User: The target is a six-bladed beta-propeller from a Bacteroidales bacterium, possibly one domain of a larger protein, and the binder is a nanobody.

Target: MFFLQFDVPHAVIISNDGLVYLCDRSHNRIQVFQKDGKFIFEEFIAKNTSGLGSTWDIDFSHDPGQKFIYVADGTNQCVWMLERENLKTIGKFGRIGRYAGEFIWVHSIAVDSDGNIYTGEVYTGKRAQKFLLKQDS

Starting binder: QVKLEESGGGLVQAGGSLRLSCAASGSTSNILNVGWFRQAPGKEREFVADIILIINLEYYADSVKGRFTIYRDNYKNTVYLQMNSLKPEDTAVYYCNAQLFYSDDDYWGQGTQVTVSS

Folding the sequences together gives this model.
Amino acid sequence: MFFLQFDVPHAVIISNDGLVYLCDRSHNRIQVFQKDGKFIFEEFIAKNTSGLGSTWDIDFSHDPGQKFIYVADGTNQCVWMLERENLKTIGKFGRIGRYAGEFIWVHSIAVDSDGNIYTGEVYTGKRAQKFLLKQDS
Amino acid sequence: QVKLEESGGGLVQAGGSLRLSCAASGSTSNILNVGWFRQAPGKEREFVADIILIINLEYYADSVKGRFTIYRDNYKNTVYLQMNSLKPEDTAVYYCNAQLFYSDDDYWGQGTQVTVSS
Repeated sequence: MFFLQFDVPHAVIISNDGLVYLCDRSHNRIQVFQKDGKFIFEEFIAKNTSGLGSTWDIDFSHDPGQKFIYVADGTNQCVWMLERENLKTIGKFGRIGRYAGEFIWVHSIAVDSDGNIYTGEVYTGKRAQKFLLKQDS
Repeated sequence: QVKLEESGGGLVQAGGSLRLSCAASGSTSNILNVGWFRQAPGKEREFVADIILIINLEYYADSVKGRFTIYRDNYKNTVYLQMNSLKPEDTAVYYCNAQLFYSDDDYWGQGTQVTVSS
């Protein structure tokens, strides 16, 4: 049984260059602040998402410049890829639909120091998925 | 636009190996990811593997982890699926699929048959 809460929790992370990224899930956006709380800018992710919102969890790419942002979206059942500089959505992965091996209610995301991406799914999914960064020689 | 051409299917005995190829032509610099899907008779199409080209990140369905490997050849605009330790339940038509930057549409190949005899 999935229980909806109207007090929507936010995910918050800080980049290596000291910017604070806040997922405001119910409004389908990410807001960027300085550490002192000064608002810098915001951008919408899957802006027309209704219900539980689009920006469920967030993490950075493993490179020192943190060029990309990954956003877990439990409503649209995917991971969004963004450019960190401007929060522009460049694409998504985790194919949407009824296909075996696709996301169901992806709730959380983490990137390890090797660049692998891990996702967690809730309710019917109840699994973790690992996305491997392949190093070509 | 992008066109995808699969090859490498065939008949193989259980425990054997095949390598599928997905050759892309057209506006290939616009491809974000290439994946493989399969459909057995009487079953729904299912995800097999995907590679996100810009970050060189790959992921697999649980049923094929450790047996299948997806990888690319940048010089030939080709993505491969190496299939090892094949089982009869791997028998299916295999399709490659591409998603482009900033596009909602998928591009699909024609499919290639893989048959694994017991």

How does it sit?

Expert: All structures and binding outcomes here are predictions from modelled complexes, not measurements. Numbering is sequential along each chain, not an antibody scheme.

The binder's CDR2 lies across the target's Phe68, Tyr70, Met81, Phe93, Ile117 and Phe131. CDR1 reaches target Gly91, CDR3 covers target Lys88 to Ile90, and several polar binder residues surround target Arg95.

User: The first round is Leu57Lys + Phe101Val. Binder Leu57 touches target Ile117 and Phe131, and binder Phe101 touches Ile90. True or false: this would cost some binding.

Expert: True, binding is predicted to drop, and the variant cannot be placed reliably. A charge among hydrophobic residues or a smaller side chain beside Ile90 could each be responsible.

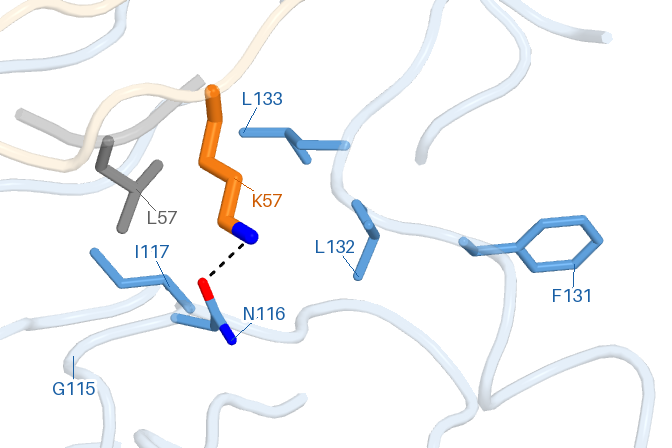
Leu57Lys near target Ile117, Phe131 and Leu132, with the old side chain gray, the new one orange and target residues blue. Each close-up shows one of several predicted models, with close polar atoms joined by dashes; some don't hold up in repeat predictions, and the text doesn't count them.

User: Binder Gly35 grazes target Arg95, and binder Asp50 forms a salt bridge with it. With Gly35Leu + Asp50Glu, how would the binder fare?

Expert: Likely worse than the starting design, with no dependable pose. Glutamate keeps the charge but is longer, and leucine adds bulk, so either might crowd Arg95.

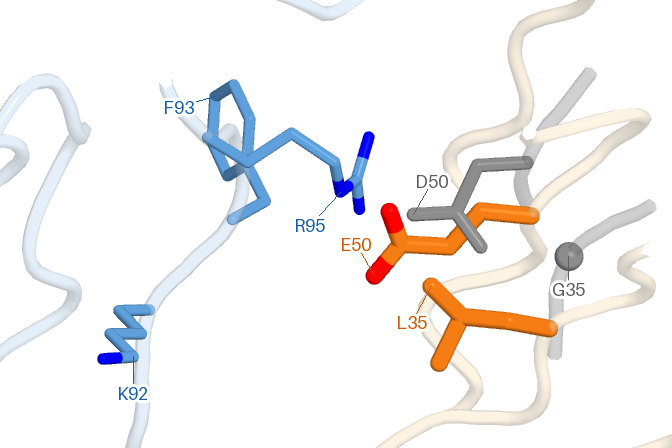
Gly35Leu + Asp50Glu beside target Lys92, Phe93 and Arg95.

User: Evaluate Leu32Phe + Asp106Glu. Binder Leu32 rests on target Gly91, while binder Asp106 has no lasting contact.

Expert: It probably outperforms the start by a wide margin, and becomes the running best with both replacements carried forward. Phe32 reaches target Met81, Ile90, Gly91 and Lys92, while Glu106 stays unengaged. Binder Leu57 adds contacts with target Phe93 and Leu133, and binder Asp62 gains a salt bridge to Arg127. The ring plausibly fills space that leucine leaves open, though neither replacement is tested alone.

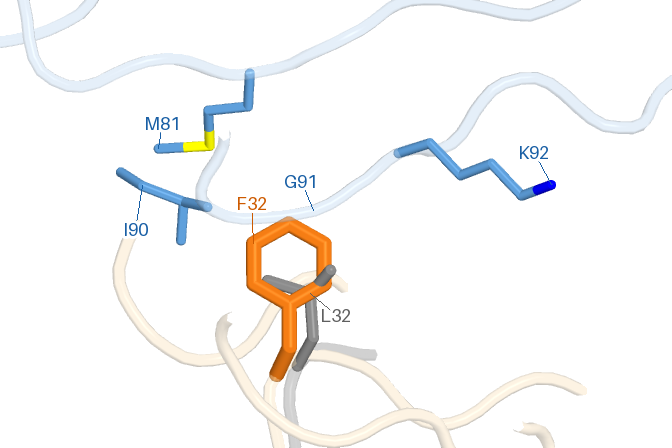
Leu32Phe with target Met81, Ile90, Gly91 and Lys92.

User: Binder Glu58 makes a backbone hydrogen bond with target Leu132 and touches Lys134; binder Glu106 has no partner. Does Glu58Val + Glu106Arg make a weaker binder?

Expert: Yes, weaker in the prediction. Val58 keeps both contacts, but Arg106 brings a positive charge near target Arg95. Binder Tyr59 loses target Gly94, hydrogen bond included, and meets Gly101, while binder Phe47 reaches Ala100. Charge repulsion may contribute, as may removing an acid beside Lys134.

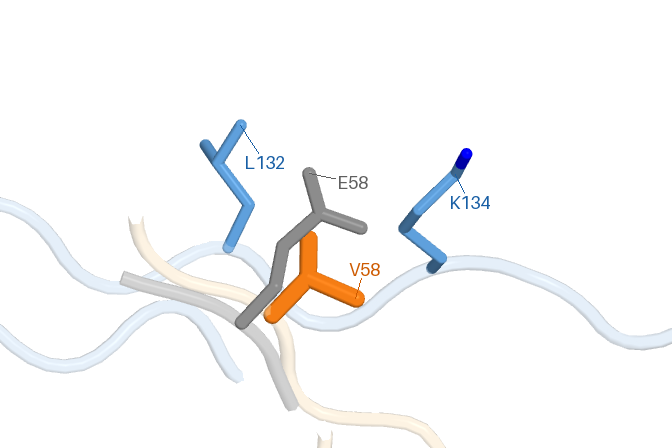
Glu58Val beside target Leu132 and Lys134.

User: Binder Ile55 sits against target Phe68, Tyr70 and Met81. What is the binding consequence of Ile55Val?

Expert: None, as modelled, or close to it; Ile55 stays. Valine keeps Phe68 and Met81 but misses Tyr70, and binder Asn56 loses a hydrogen bond to target Asp136. A slightly smaller hydrophobic side chain seems sufficient.

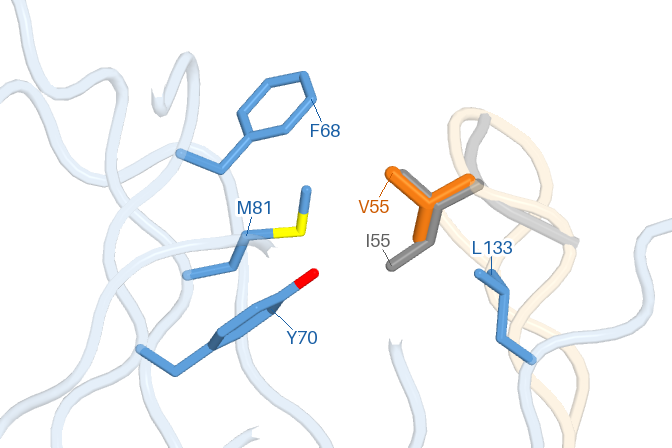
Ile55Val among target Phe68, Tyr70 and Met81.

User: Binder Leu57 now touches target Phe93, Ile117, Phe131, Leu132 and Leu133, and binder Asn97 has no stable contact. True or false: Leu57Gln + Asn97Ser would cost binding.

Expert: True, a large loss is predicted, and no trustworthy pose emerges. A polar amide probably suits that greasy patch poorly, though Ser97 may share the blame.

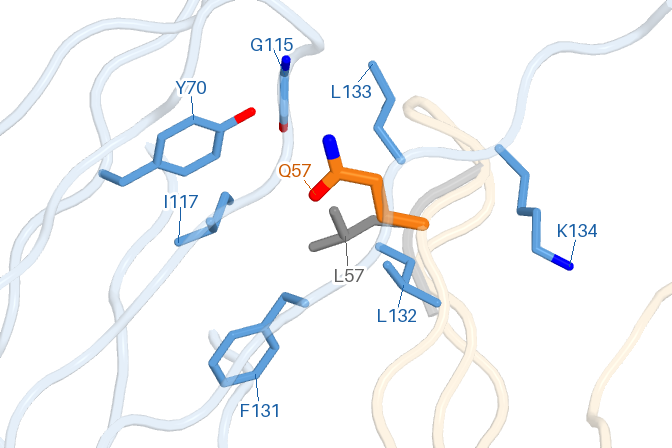
Leu57Gln, overlaid on the earlier design's pose, near target Ile117, Phe131 and Leu133.

User: Binder Tyr102 hydrogen-bonds to target Glu83, touches Lys88 and Ile90, and pairs with the Ile90 backbone. Glu106 remains free. How would Tyr102Trp + Glu106Leu fare?

Expert: Likely far worse than the running best, with its placement uncertain. Tryptophan is bulkier and lacks the hydroxyl that could serve Glu83. This pair also removes the acid at binder position 106, so the cause is unresolved.

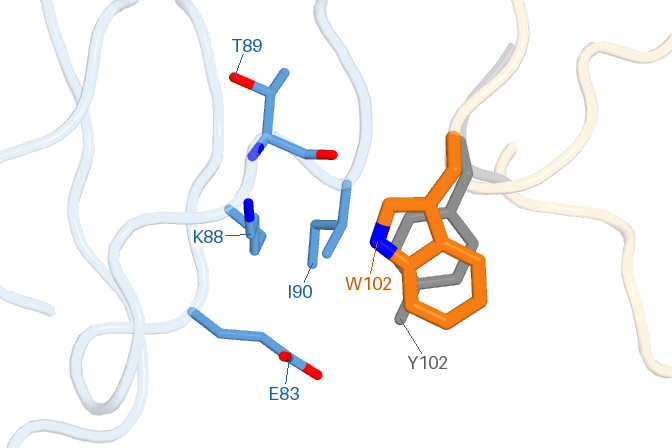
Tyr102Trp with target Glu83, Lys88, Thr89 and Ile90.

User: Evaluate Phe32Gln + Leu57Asp. Binder Phe32 covers target Met81 and Ile90 to Lys92, and Leu57 occupies the patch around Ile117.

Expert: It probably underperforms the running best severely, and finds no convincing position. Two hydrophobic contacts turn polar at once, and burying aspartate's charge would be especially costly.

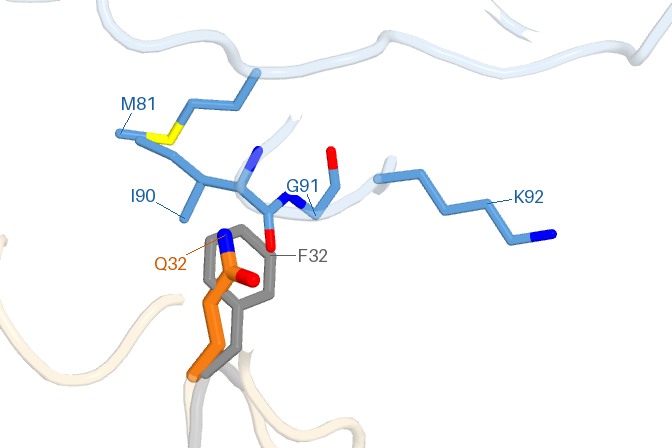
Phe32Gln, overlaid on the earlier design's pose, with target Met81, Ile90, Gly91 and Lys92.

User: Neither Asn97 nor Ser103 of the binder holds a steady contact. I wonder whether Asn97Gln + Ser103Val weakens binding.

Expert: Yes, it is expected to be much weaker. Gln97 just brushes target Arg95, and Val103 stays unengaged. Binder Leu57 loses target Phe93 and Leu132, and binder Asn56 stops resting on Lys134. The local contacts don't explain so large a drop; CDR3 may change shape.

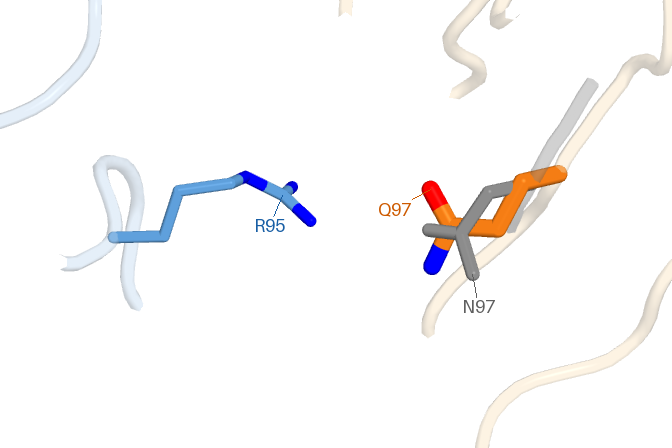
Asn97Gln beside target Arg95.

User: Binder Tyr59 lies against target Phe93, Gly94, Ile96 and Phe131, and hydrogen-bonds to the Gly94 backbone. Sum up the effect of Tyr59Asn.

Expert: Decline, predicted to be steep, with no reliable pose. Asparagine can hydrogen-bond, but is probably too short to replace either the ring's packing or the hydroxyl's reach.

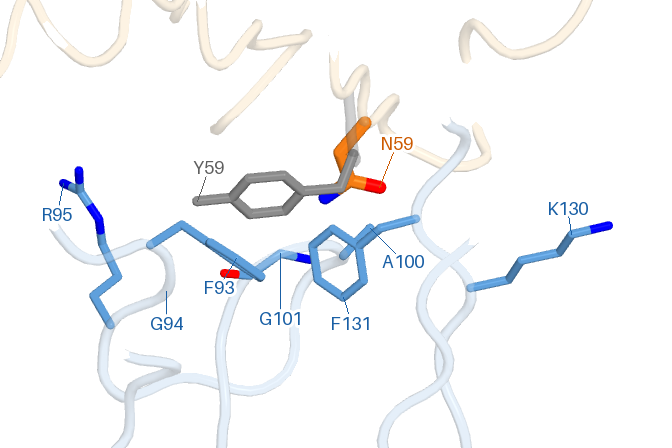
Tyr59Asn near target Phe93, Gly94 and Phe131.

User: True or false: Phe32Gln alone, replacing the binder's ring against target Met81 and Ile90 to Lys92, would cost binding.

Expert: True, the computed loss is large, and the complex is poorly defined. This replacement is thus damaging even without Leu57Asp, presumably because a flexible amide cannot supply a broad nonpolar face.

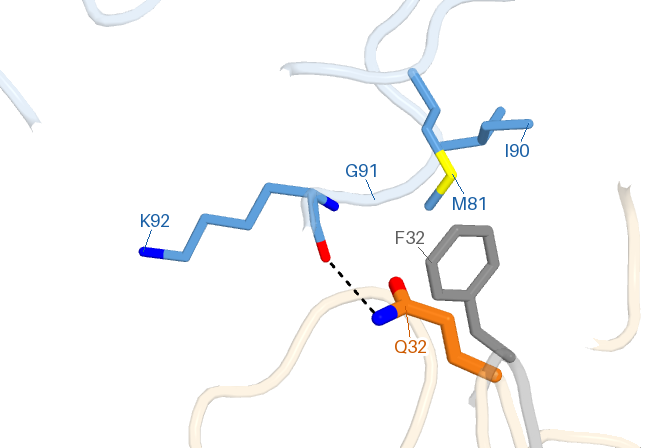
Phe32Gln beside target Met81, Ile90, Gly91 and Lys92.

User: How would the binder fare with only Leu57Ser, replacing the leucine among target Phe93, Ile117 and Phe131 to Leu133?

Expert: Likely far worse than the running best, again without a settled pose. This isolates position 57. Together with the lysine, glutamine and aspartate variants, it suggests the patch needs nonpolar bulk.

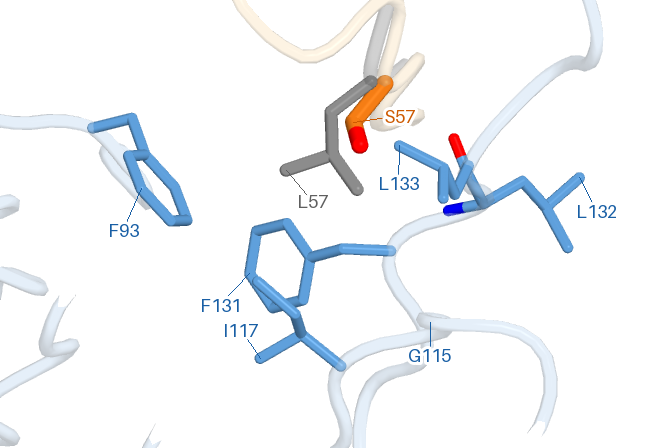
Leu57Ser, overlaid on the earlier design's pose, among target Phe93, Ile117, Phe131 and Leu133.

User: Evaluate Tyr59Phe + Gln99Met. Binder Tyr59 has its ring contacts and its bond to target Gly94, while binder Gln99 skims Lys92.

Expert: It probably falls far below the running best. Phe59 keeps target Phe93 and Phe131 but loses Ile96 and Gly94, including the hydrogen bond. Met99 settles against Lys92. The missing hydroxyl is a plausible cause, though Met99 cannot be ruled out.

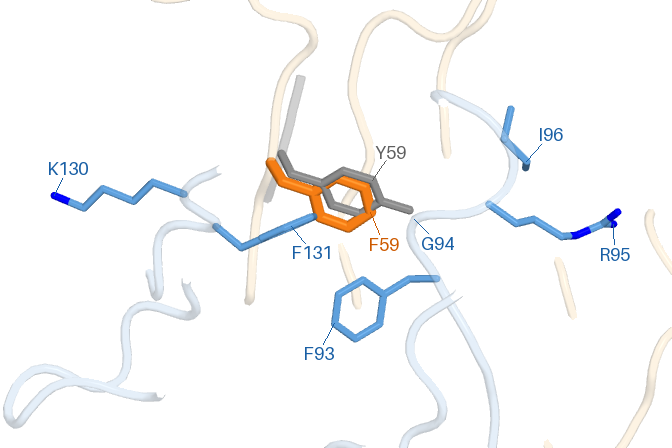
Tyr59Phe near target Phe93, Gly94, Ile96 and Phe131.

User: Binder Phe101 leans on target Ile90. Could you tell me whether Phe101Met makes a weaker binder?

Expert: Not weaker; stronger, in fact, by prediction, and it becomes the running best. Met101 keeps the Ile90 contact. Binder Ile54 gains target Met81, while binder Leu57 loses Phe93, Leu132 and Leu133. A long, flexible side chain may let the binder settle better, but the contacts alone don't account for the gain.

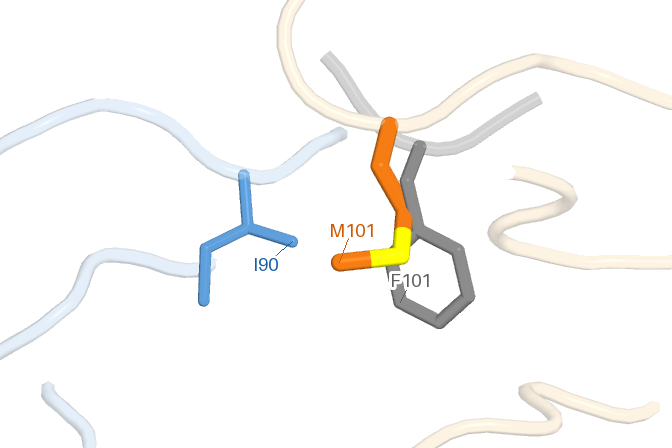
Phe101Met beside target Ile90.

User: Binder Phe32 still covers target Met81, Ile90, Gly91 and Lys92. Briefly, what is the consequence of Phe32Lys?

Expert: Decline, a large one in the model, with no credible pose. Like glutamine, lysine lacks the ring's nonpolar face, and its charge may also be repelled by target Lys92.

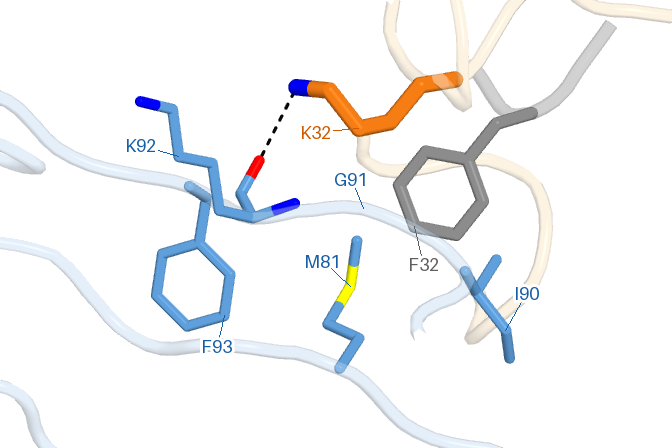
Phe32Lys near target Met81, Ile90, Gly91 and Lys92.

User: Which design is best overall?

Expert: The one carrying Leu32Phe + Phe101Met + Asp106Glu. It is predicted to bind far better than the start, with moderate confidence in its interface.

Final binder: QVKLEESGGGLVQAGGSLRLSCAASGSTSNIFNVGWFRQAPGKEREFVADIILIINLEYYADSVKGRFTIYRDNYKNTVYLQMNSLKPEDTAVYYCNAQLMYSDDEYWGQGTQVTVSS

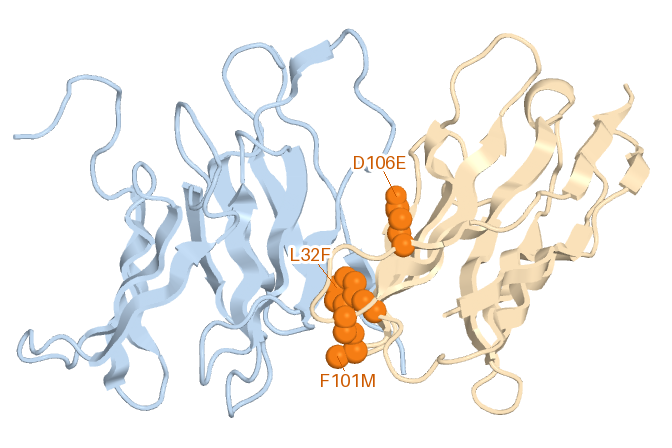
The final complex, with the target pale blue, the binder pale orange and side chains that differ from the start as orange spheres.

User: What does this target want from a binder?

Expert: The predictions favor hydrophobic coverage with a few well-placed hydrogen bonds. The clearest preferences, backed by single replacements, are binder Phe32 over target Met81 and Ile90 to Lys92, Leu57 against Ile117, and Tyr59 against Phe93 and Phe131, bonded to the Gly94 backbone. Beside target Ile90, methionine is favored over phenylalanine at binder position 101.

Binder Ile52, Ile54 and Ile55 cover target Phe93, Phe68, Tyr70 and Met81, with valine tolerated at 55. Binder Tyr102 bonds to target Glu83 and the Ile90 backbone, and binder Gln99 to the Lys92 backbone. Both look worth keeping, as does the acid at 106, though these change only in pairs.

The predictions argue against polar or charged side chains at binder positions 32 and 57, against shrinking Tyr59 and, more tentatively, against removing its hydroxyl or adding bulk or positive charge near target Arg95.